# Editing a nanobody against Frizzled-9

The target was the FZ domain of human Frizzled-9: RGAAPCQAVEIPMCRGIGYNLTRMPNLLGHTSQGEAAAELAEFAPLVQYGCHSHLRFFLCSLYAPMCTDQVSTPIPACRPMCEQARLRCAPIMEQFNFGWPDSLDCARLPTRNDPHALCMEA

The starting nanobody, numbered sequentially along its chain, was: EVQLVESGGGLVQPGGSLRLSCAASGRTDSIRLMAWYRQAPGKGRELVAGIFRYVIKNYADSVKGRFTISRDNAKNTLYLQMNSLRPEDTAVYYCAALTDEEGLFRKIREEDMDYWGQGTLVTVSS

In silico complex, binder last:
Amino acid sequence: RGAAPCQAVEIPMCRGIGYNLTRMPNLLGHTSQGEAAAELAEFAPLVQYGCHSHLRFFLCSLYAPMCTDQVSTPIPACRPMCEQARLRCAPIMEQFNFGWPDSLDCARLPTRNDPHALCMEA
Amino acid sequence: EVQLVESGGGLVQPGGSLRLSCAASGRTDSIRLMAWYRQAPGKGRELVAGIFRYVIKNYADSVKGRFTISRDNAKNTLYLQMNSLRPEDTAVYYCAALTDEEGLFRKIREEDMDYWGQGTLVTVSS
């Protein structure tokens, strides 16, 4: 097995979200938490706006996915969590002429009924 | 100070493709947002596409699905991939940069741009 070890969550936005260990690379291809944090910071104004109560958790599930020594792969959010974030937050982004980013495409995430894919629900 | 230099313009047939580049130099670490504008003869300058430093983008409705904006922060270079070009895309294309610290909840406005390139001509004609 070539699984990377778990590391403590160091991304400021993602502290206190319900897990404290993560692993790189994430599902977005970042190889370090520093790289992930820089990109994630672009969403800080949207999180502060409060369009969706679980947006911060959803974003962190992609940028700093949960890691445990009992599972060899990062554990992302389930697709319905992404869909709720998009439903609630994409309209406010469109008011300022910004699209929902391709990197947050919900089709990339497991459904909650997938018997072979672990994912997190809020 | 930031300097912006566009390249990649030229003559192309309808349905063709071009890739524009904009090289940024100087205090590039202060650039928060970059954008492409275009100006057709006799018309005002209009936003084509904008991108923050990483992933948040917008496009004018007239170019959605045909144009892709991207940015290489290591090379300090902005790109515009233009596909399925039409005669109405004929214009001088300008690179612009904004160093303001404002967040997502602000429209990209031409008058707010701090730096402009000198433009590259794109002509779409048979």

Nothing was measured in a lab, and every structure and outcome here is a computed prediction.

## Around the target's F96 and F98

The first design made the binder edits F52L+K107R. F52, in CDR2, had rested against target F98, while K107, in CDR3, only grazed target Q95, F96 and N97. The variant was predicted to be an improved binder and became the working design. L52 kept target F98 and added target E42. R107 lay against target F96 and hydrogen-bonded to the target's N97 and Q95 backbone. Arginine's broad hydrogen-bonding tip may have helped, though neither edit was tested alone.

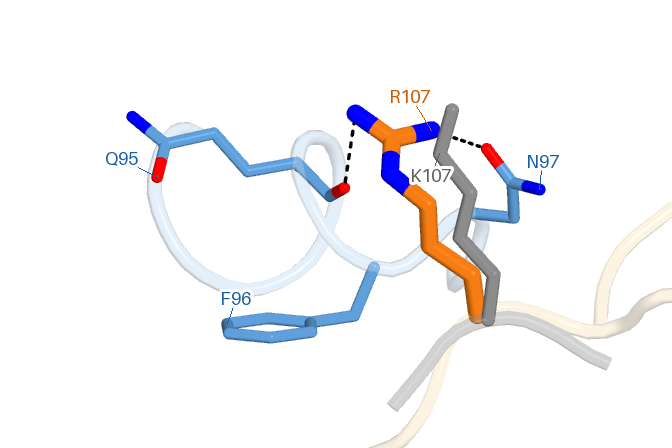
K107R beside target Q95, F96 and N97, with the old side chain gray, the new one orange and target residues blue. In every panel, a dashed line is a polar contact in that particular model; only those that persist from model to model count as bonds in the text.

Next came L33F+N58A. Both old residues touched target F98, and N58 also met target N97, hydrogen-bonding to its backbone. Predicted affinity was essentially unchanged, and the edits were not kept. Both replacements held their packing, but the binder's hydrogen bonds to target Q95 and N97 disappeared. New nonpolar contacts from binder L104 and F105 may have compensated.

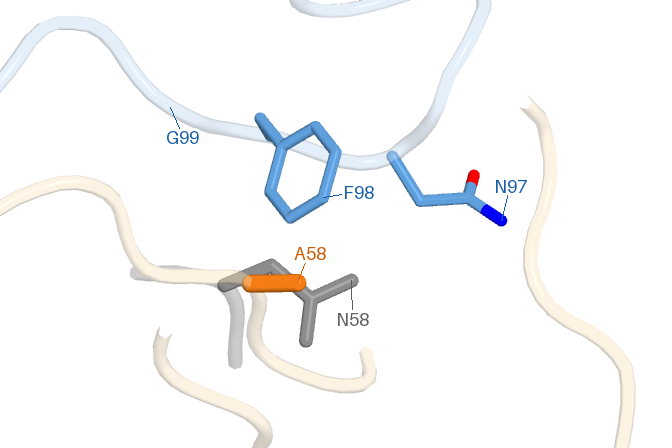
N58A with target N97, F98 and G99.

G103T+R106Q changed the fringe of the interface, where G103 brushed target P45 and R106 brushed target F96 and F98. Modelled binding held steady, so the working design stood. T103 settled against target P45, while Q106 stayed peripheral. The added packing was perhaps offset by binder R107 losing its bond to target Q95.

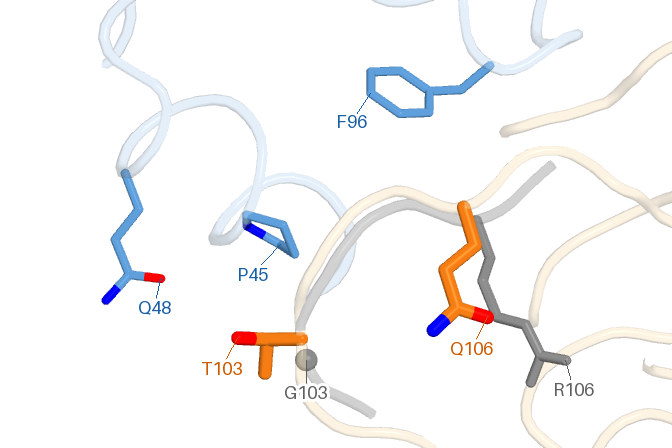
G103T+R106Q near target P45, Q48 and F96.

## The helical face at F43 and L46

L52W+I56F put larger rings into CDR2. L52 had touched target E42 and F98, and I56 sat among target E42, F43, M93 and F98, with a backbone hydrogen bond to that glutamate. With these edits the binder was expected to bind far worse, and they were dropped. W52 lost target E42, and F56 reached target P101 but gave up the hydrogen bond. Two bulky neighbors may have been more than the loop could accommodate.

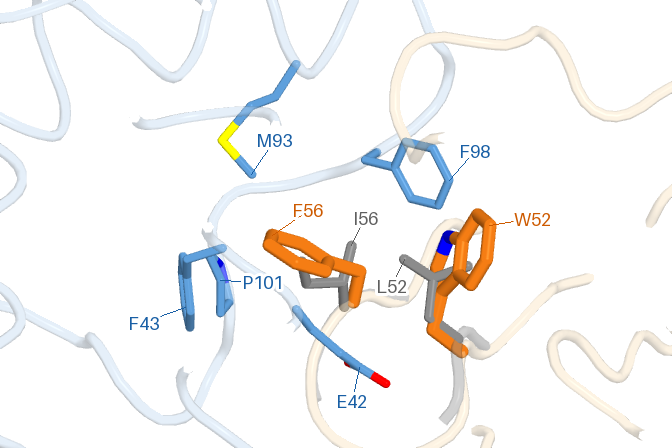
L52W+I56F among target E42, F43, M93, F98 and P101.

F105L+R106Q replaced the ring lying on target L46 and F96, along with the peripheral arginine. The computed effect was unfavorable, and neither edit was retained. L105 met target P45, Y49 and F96 but not L46, and Q106 remained marginal. In CDR2, binder V55 lost target P101 and binder I56 lost its backbone bond, suggesting that the disturbance spread beyond CDR3.

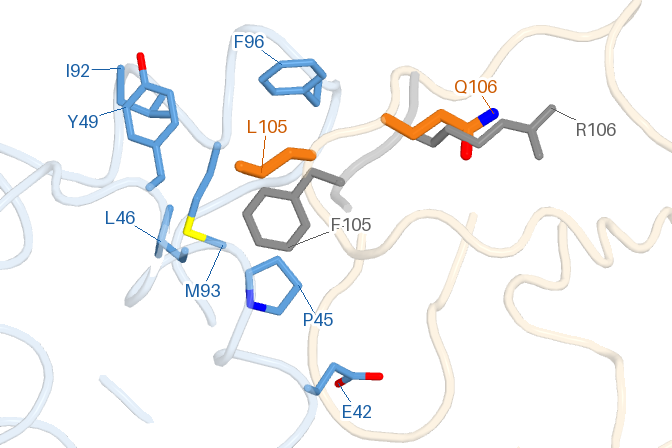
F105L+R106Q with target residues including P45, L46, Y49 and F96.

I56L+R106Q paired the same arginine edit with an isomer of the isoleucine nestled against target E42, F43, M93 and F98. The predicted consequence was weakened binding, so the pair was set aside. L56 no longer reached target M93, and binder F105 came off target L46. Side-chain shape may matter here as much as hydrophobicity.

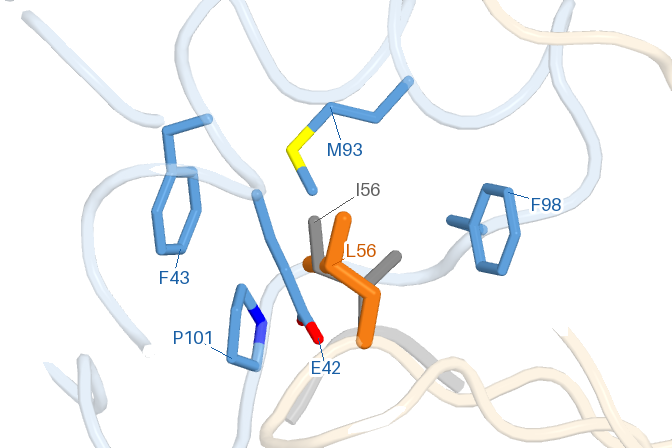
I56L against target E42, F43, M93, F98 and P101.

## CDR3 between the target's P45 and N97

F105H+R107Y altered both the ring on target L46 and F96 and the arginine bonded to target Q95 and N97. The variant was modelled as a severely compromised binder and was discarded. H105 only skimmed target P45, while Y107 leaned on target F96 and F98 without arginine's hydrogen bonds. Polar histidine probably suited this oily patch poorly, although the lost bonds could also have contributed.

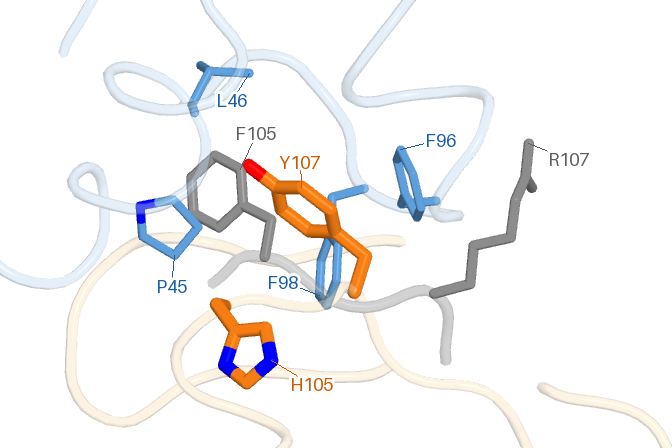
F105H+R107Y near target P45, L46, F96 and F98, with the old binder laid onto the new pose.

N58A+G103T+F105L recombined earlier edits. N58 had bonded to the backbone of target N97, G103 had grazed target P45, and F105 had covered target L46 and F96. Predicted affinity improved, and all three entered the working design. L105 spanned target P45, L46, Y49 and F96, A58 kept its packing without the bond, and T103 made little contact. This time the leucine held target L46, so its fit plausibly depended on its neighbors. Contacts were also lost elsewhere, leaving the gain only partly explained.

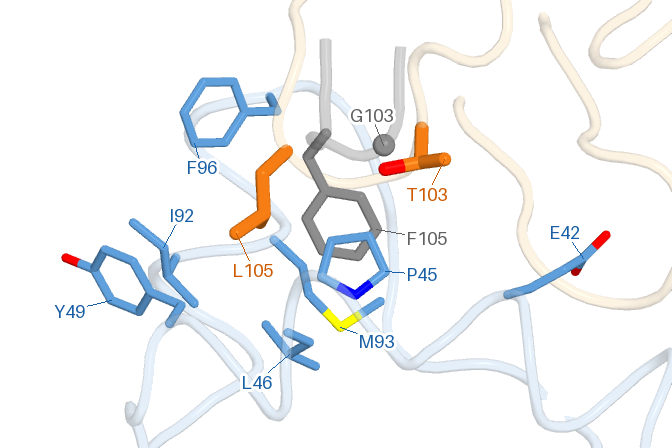
F105L and G103T with target residues including P45, L46, Y49 and F96.

## Beside the target's M93, F98 and G99

I56Y+K57I changed adjacent CDR2 residues. I56 now touched target E42, F43 and F98, and K57 paired backbone to backbone with target G99. Computed binding was much lower, and the working design stayed. I57 preserved the pairing, and Y56 added target M93 and a bond to the backbone of target E42. However, binder L105 lost target P45 and L46, so fitting the tyrosine may have displaced CDR3.

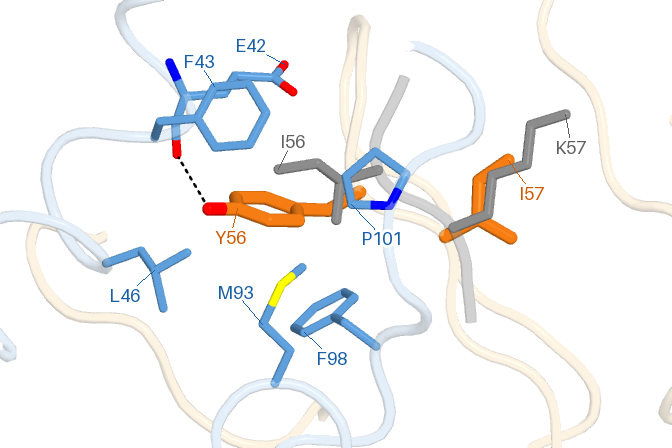
I56Y+K57I with target E42, F43, L46, M93, F98 and P101.

I56F+L104V replaced that same isoleucine and shortened a leucine resting on target F98. The binder was expected to bind about as well as before, and the edits were not adopted. F56 extended to target M93 and P101, and binder K57 formed a salt bridge with target D102, but V104 let go of target F98. The gains and the loss may have cancelled. Phenylalanine could evidently fit at binder position 56, casting suspicion on L52W, or the combination, in the earlier design.

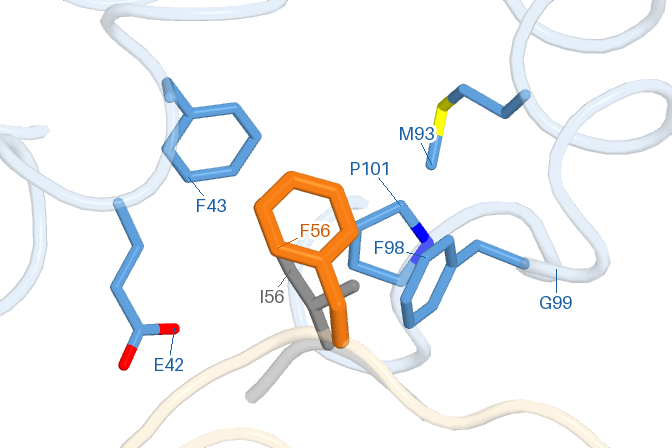
I56F amid target E42, F43, M93, F98, G99 and P101.

L98I+E102F edited two binder residues that had no consistent contact with the target. The predicted effect was favorable, and both were carried forward. Binder I98 still made no lasting contact, whereas binder F102 lay against target F98. Trading a charge for a ring beside that phenylalanine is the likelier explanation, though an indirect contribution from L98I cannot be excluded.

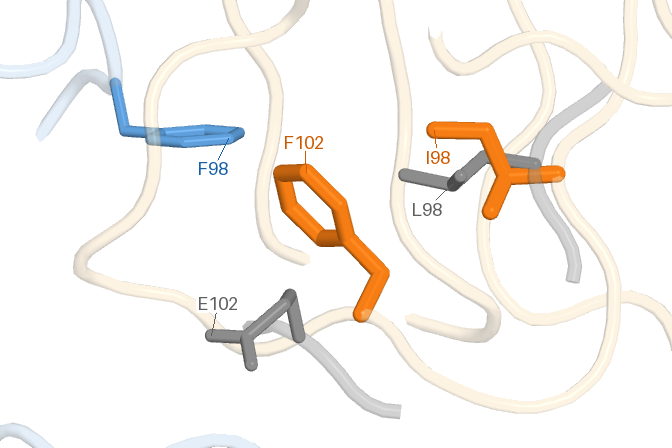
Binder edits L98I+E102F with target F98.

I56F+R106Q revisited the isoleucine on target E42, F43 and F98 and the arginine skirting target F96 and F98. The modelled consequence was preserved binding, which left the working design as it was. F56 again reached target M93 and P101, but binder L104 lost target M93 and binder L105 lost target P45. The larger ring seemed to redistribute packing without improving it.

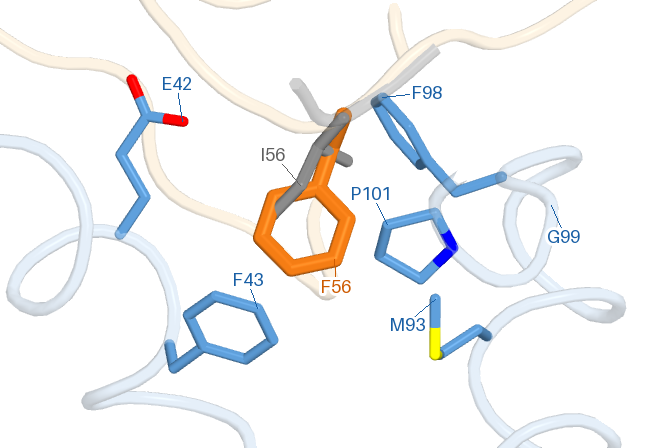
I56F beside target E42, F43, M93, F98, G99 and P101.

## The patch around the target's L46 and M93

In L104V+R106W, the old leucine by now touched target L46, M93 and F98, while the arginine remained at the rim. The variant was predicted to be a poorer binder and was not kept. V104 held only target F98, W106 found no firm contact, and binder L105 lost target L46. Tryptophan may have unsettled the loop while offering nothing in return.

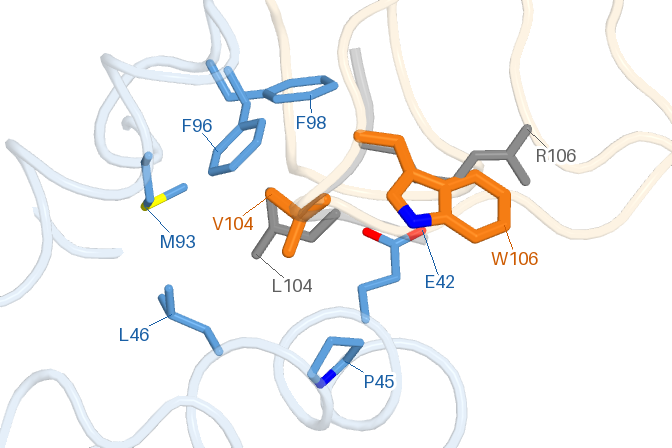
L104V+R106W with target E42, P45, L46, M93, F96 and F98.

K57S+L105I replaced the lysine paired with target G99 and the leucine spanning target P45, L46, Y49 and F96. Predicted affinity fell, and the edits were dropped. S57 kept the backbone bond, but I105 missed target Y49, and binder D61 came close to the similarly negative target E94. Either the altered branching or that repulsion could have been responsible.

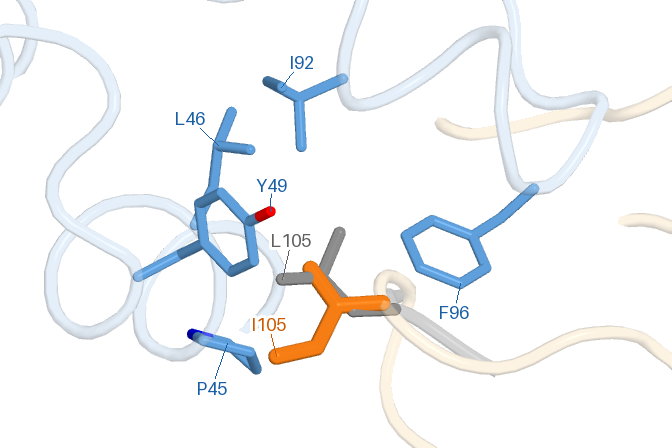
L105I with target P45, L46, Y49, I92 and F96.

I56A+L104V+D112S trimmed the isoleucine on target E42, F43 and F98, the leucine on target L46, M93 and F98, and an aspartate with no regular target partner. Computed binding was lower, so none was retained. A56 regained the backbone bond to target E42 but packed only against target F98, and V104 missed target L46. Alanine was probably too small to fill the space beside target F43.

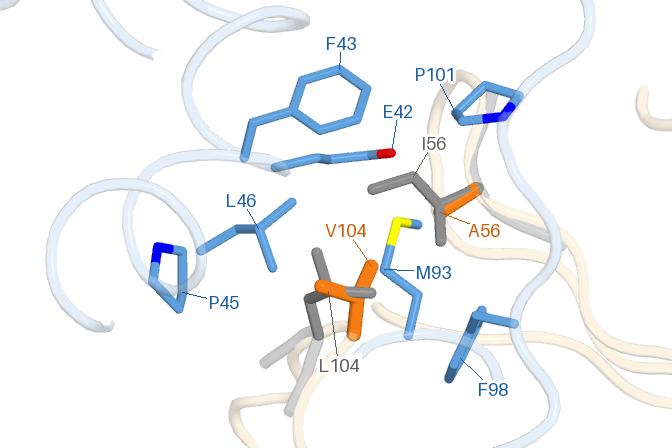
I56A and L104V with target residues including F43, L46, M93 and F98.

L104V+R106Q again changed the leucine on target L46, M93 and F98 and the arginine near target F96 and F98. The binder was expected to bind slightly better, and this became the working design. V104 kept the leucine's partners, Q106 stayed peripheral, and binder L105 lost target L46, so the contacts do not explain the small gain. Only binder position 106 distinguished this from L104V+R106W, showing a predicted preference for glutamine over tryptophan.

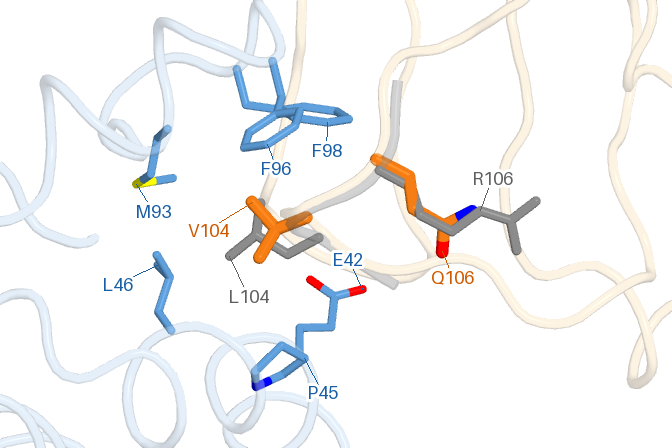
L104V+R106Q with target E42, P45, L46, M93, F96 and F98.

## The whole interface

That design was the best overall, carrying F52L+N58A+L98I+E102F+G103T+L104V+F105L+R106Q+K107R. Its interface was modelled with confidence, and its predicted binding was far better than at the start.

Its sequence was: EVQLVESGGGLVQPGGSLRLSCAASGRTDSIRLMAWYRQAPGKGRELVAGILRYVIKAYADSVKGRFTISRDNAKNTLYLQMNSLRPEDTAVYYCAAITDEFTVLQRIREEDMDYWGQGTLVTVSS

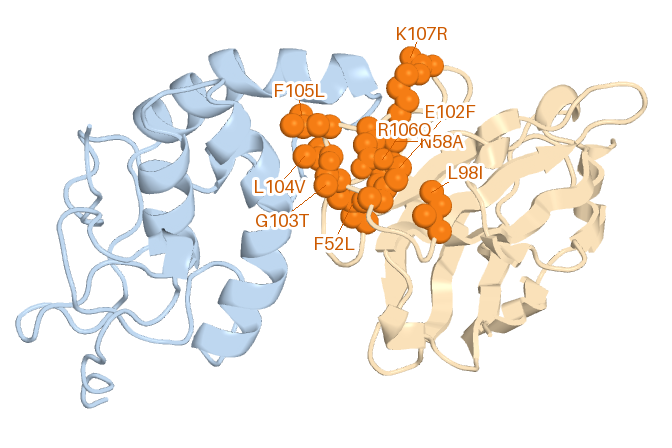
The final complex, with the target pale blue, the binder pale orange and side chains that differ from the start as orange spheres.

The predictions favored a binder that combined backbone hydrogen bonds with well-fitted nonpolar side chains. In CDR2, the backbones of binder R53, Y54 and V55 bonded to target E42, while binder K57 paired with target G99. Target F98 was the hub, surrounded by binder I56, A58, F102, V104 and I108.

On the binder, the favored designs had leucine at 52 and isoleucine at 56, where phenylalanine was sometimes tolerated. They gained an aromatic ring at 102 and used valine or leucine at 104. Leucine at 105 reached target P45, Y49 and F96, although it came out ahead only when introduced with N58A+G103T. Arginine at 107 arrived in an improved design, but its hydrogen bonds were not among the final contacts.

The predictions disfavored designs with paired bulky rings at binder positions 52 and 56, with alanine, leucine or tyrosine at 56, with histidine or isoleucine at 105, or with large aromatics at 106 or 107. Those edits came in combinations, so individual blame is mostly uncertain. Overall, the predictions favored keeping CDR2 and CDR3 seated together, since extra contact from one loop often came at the other's expense.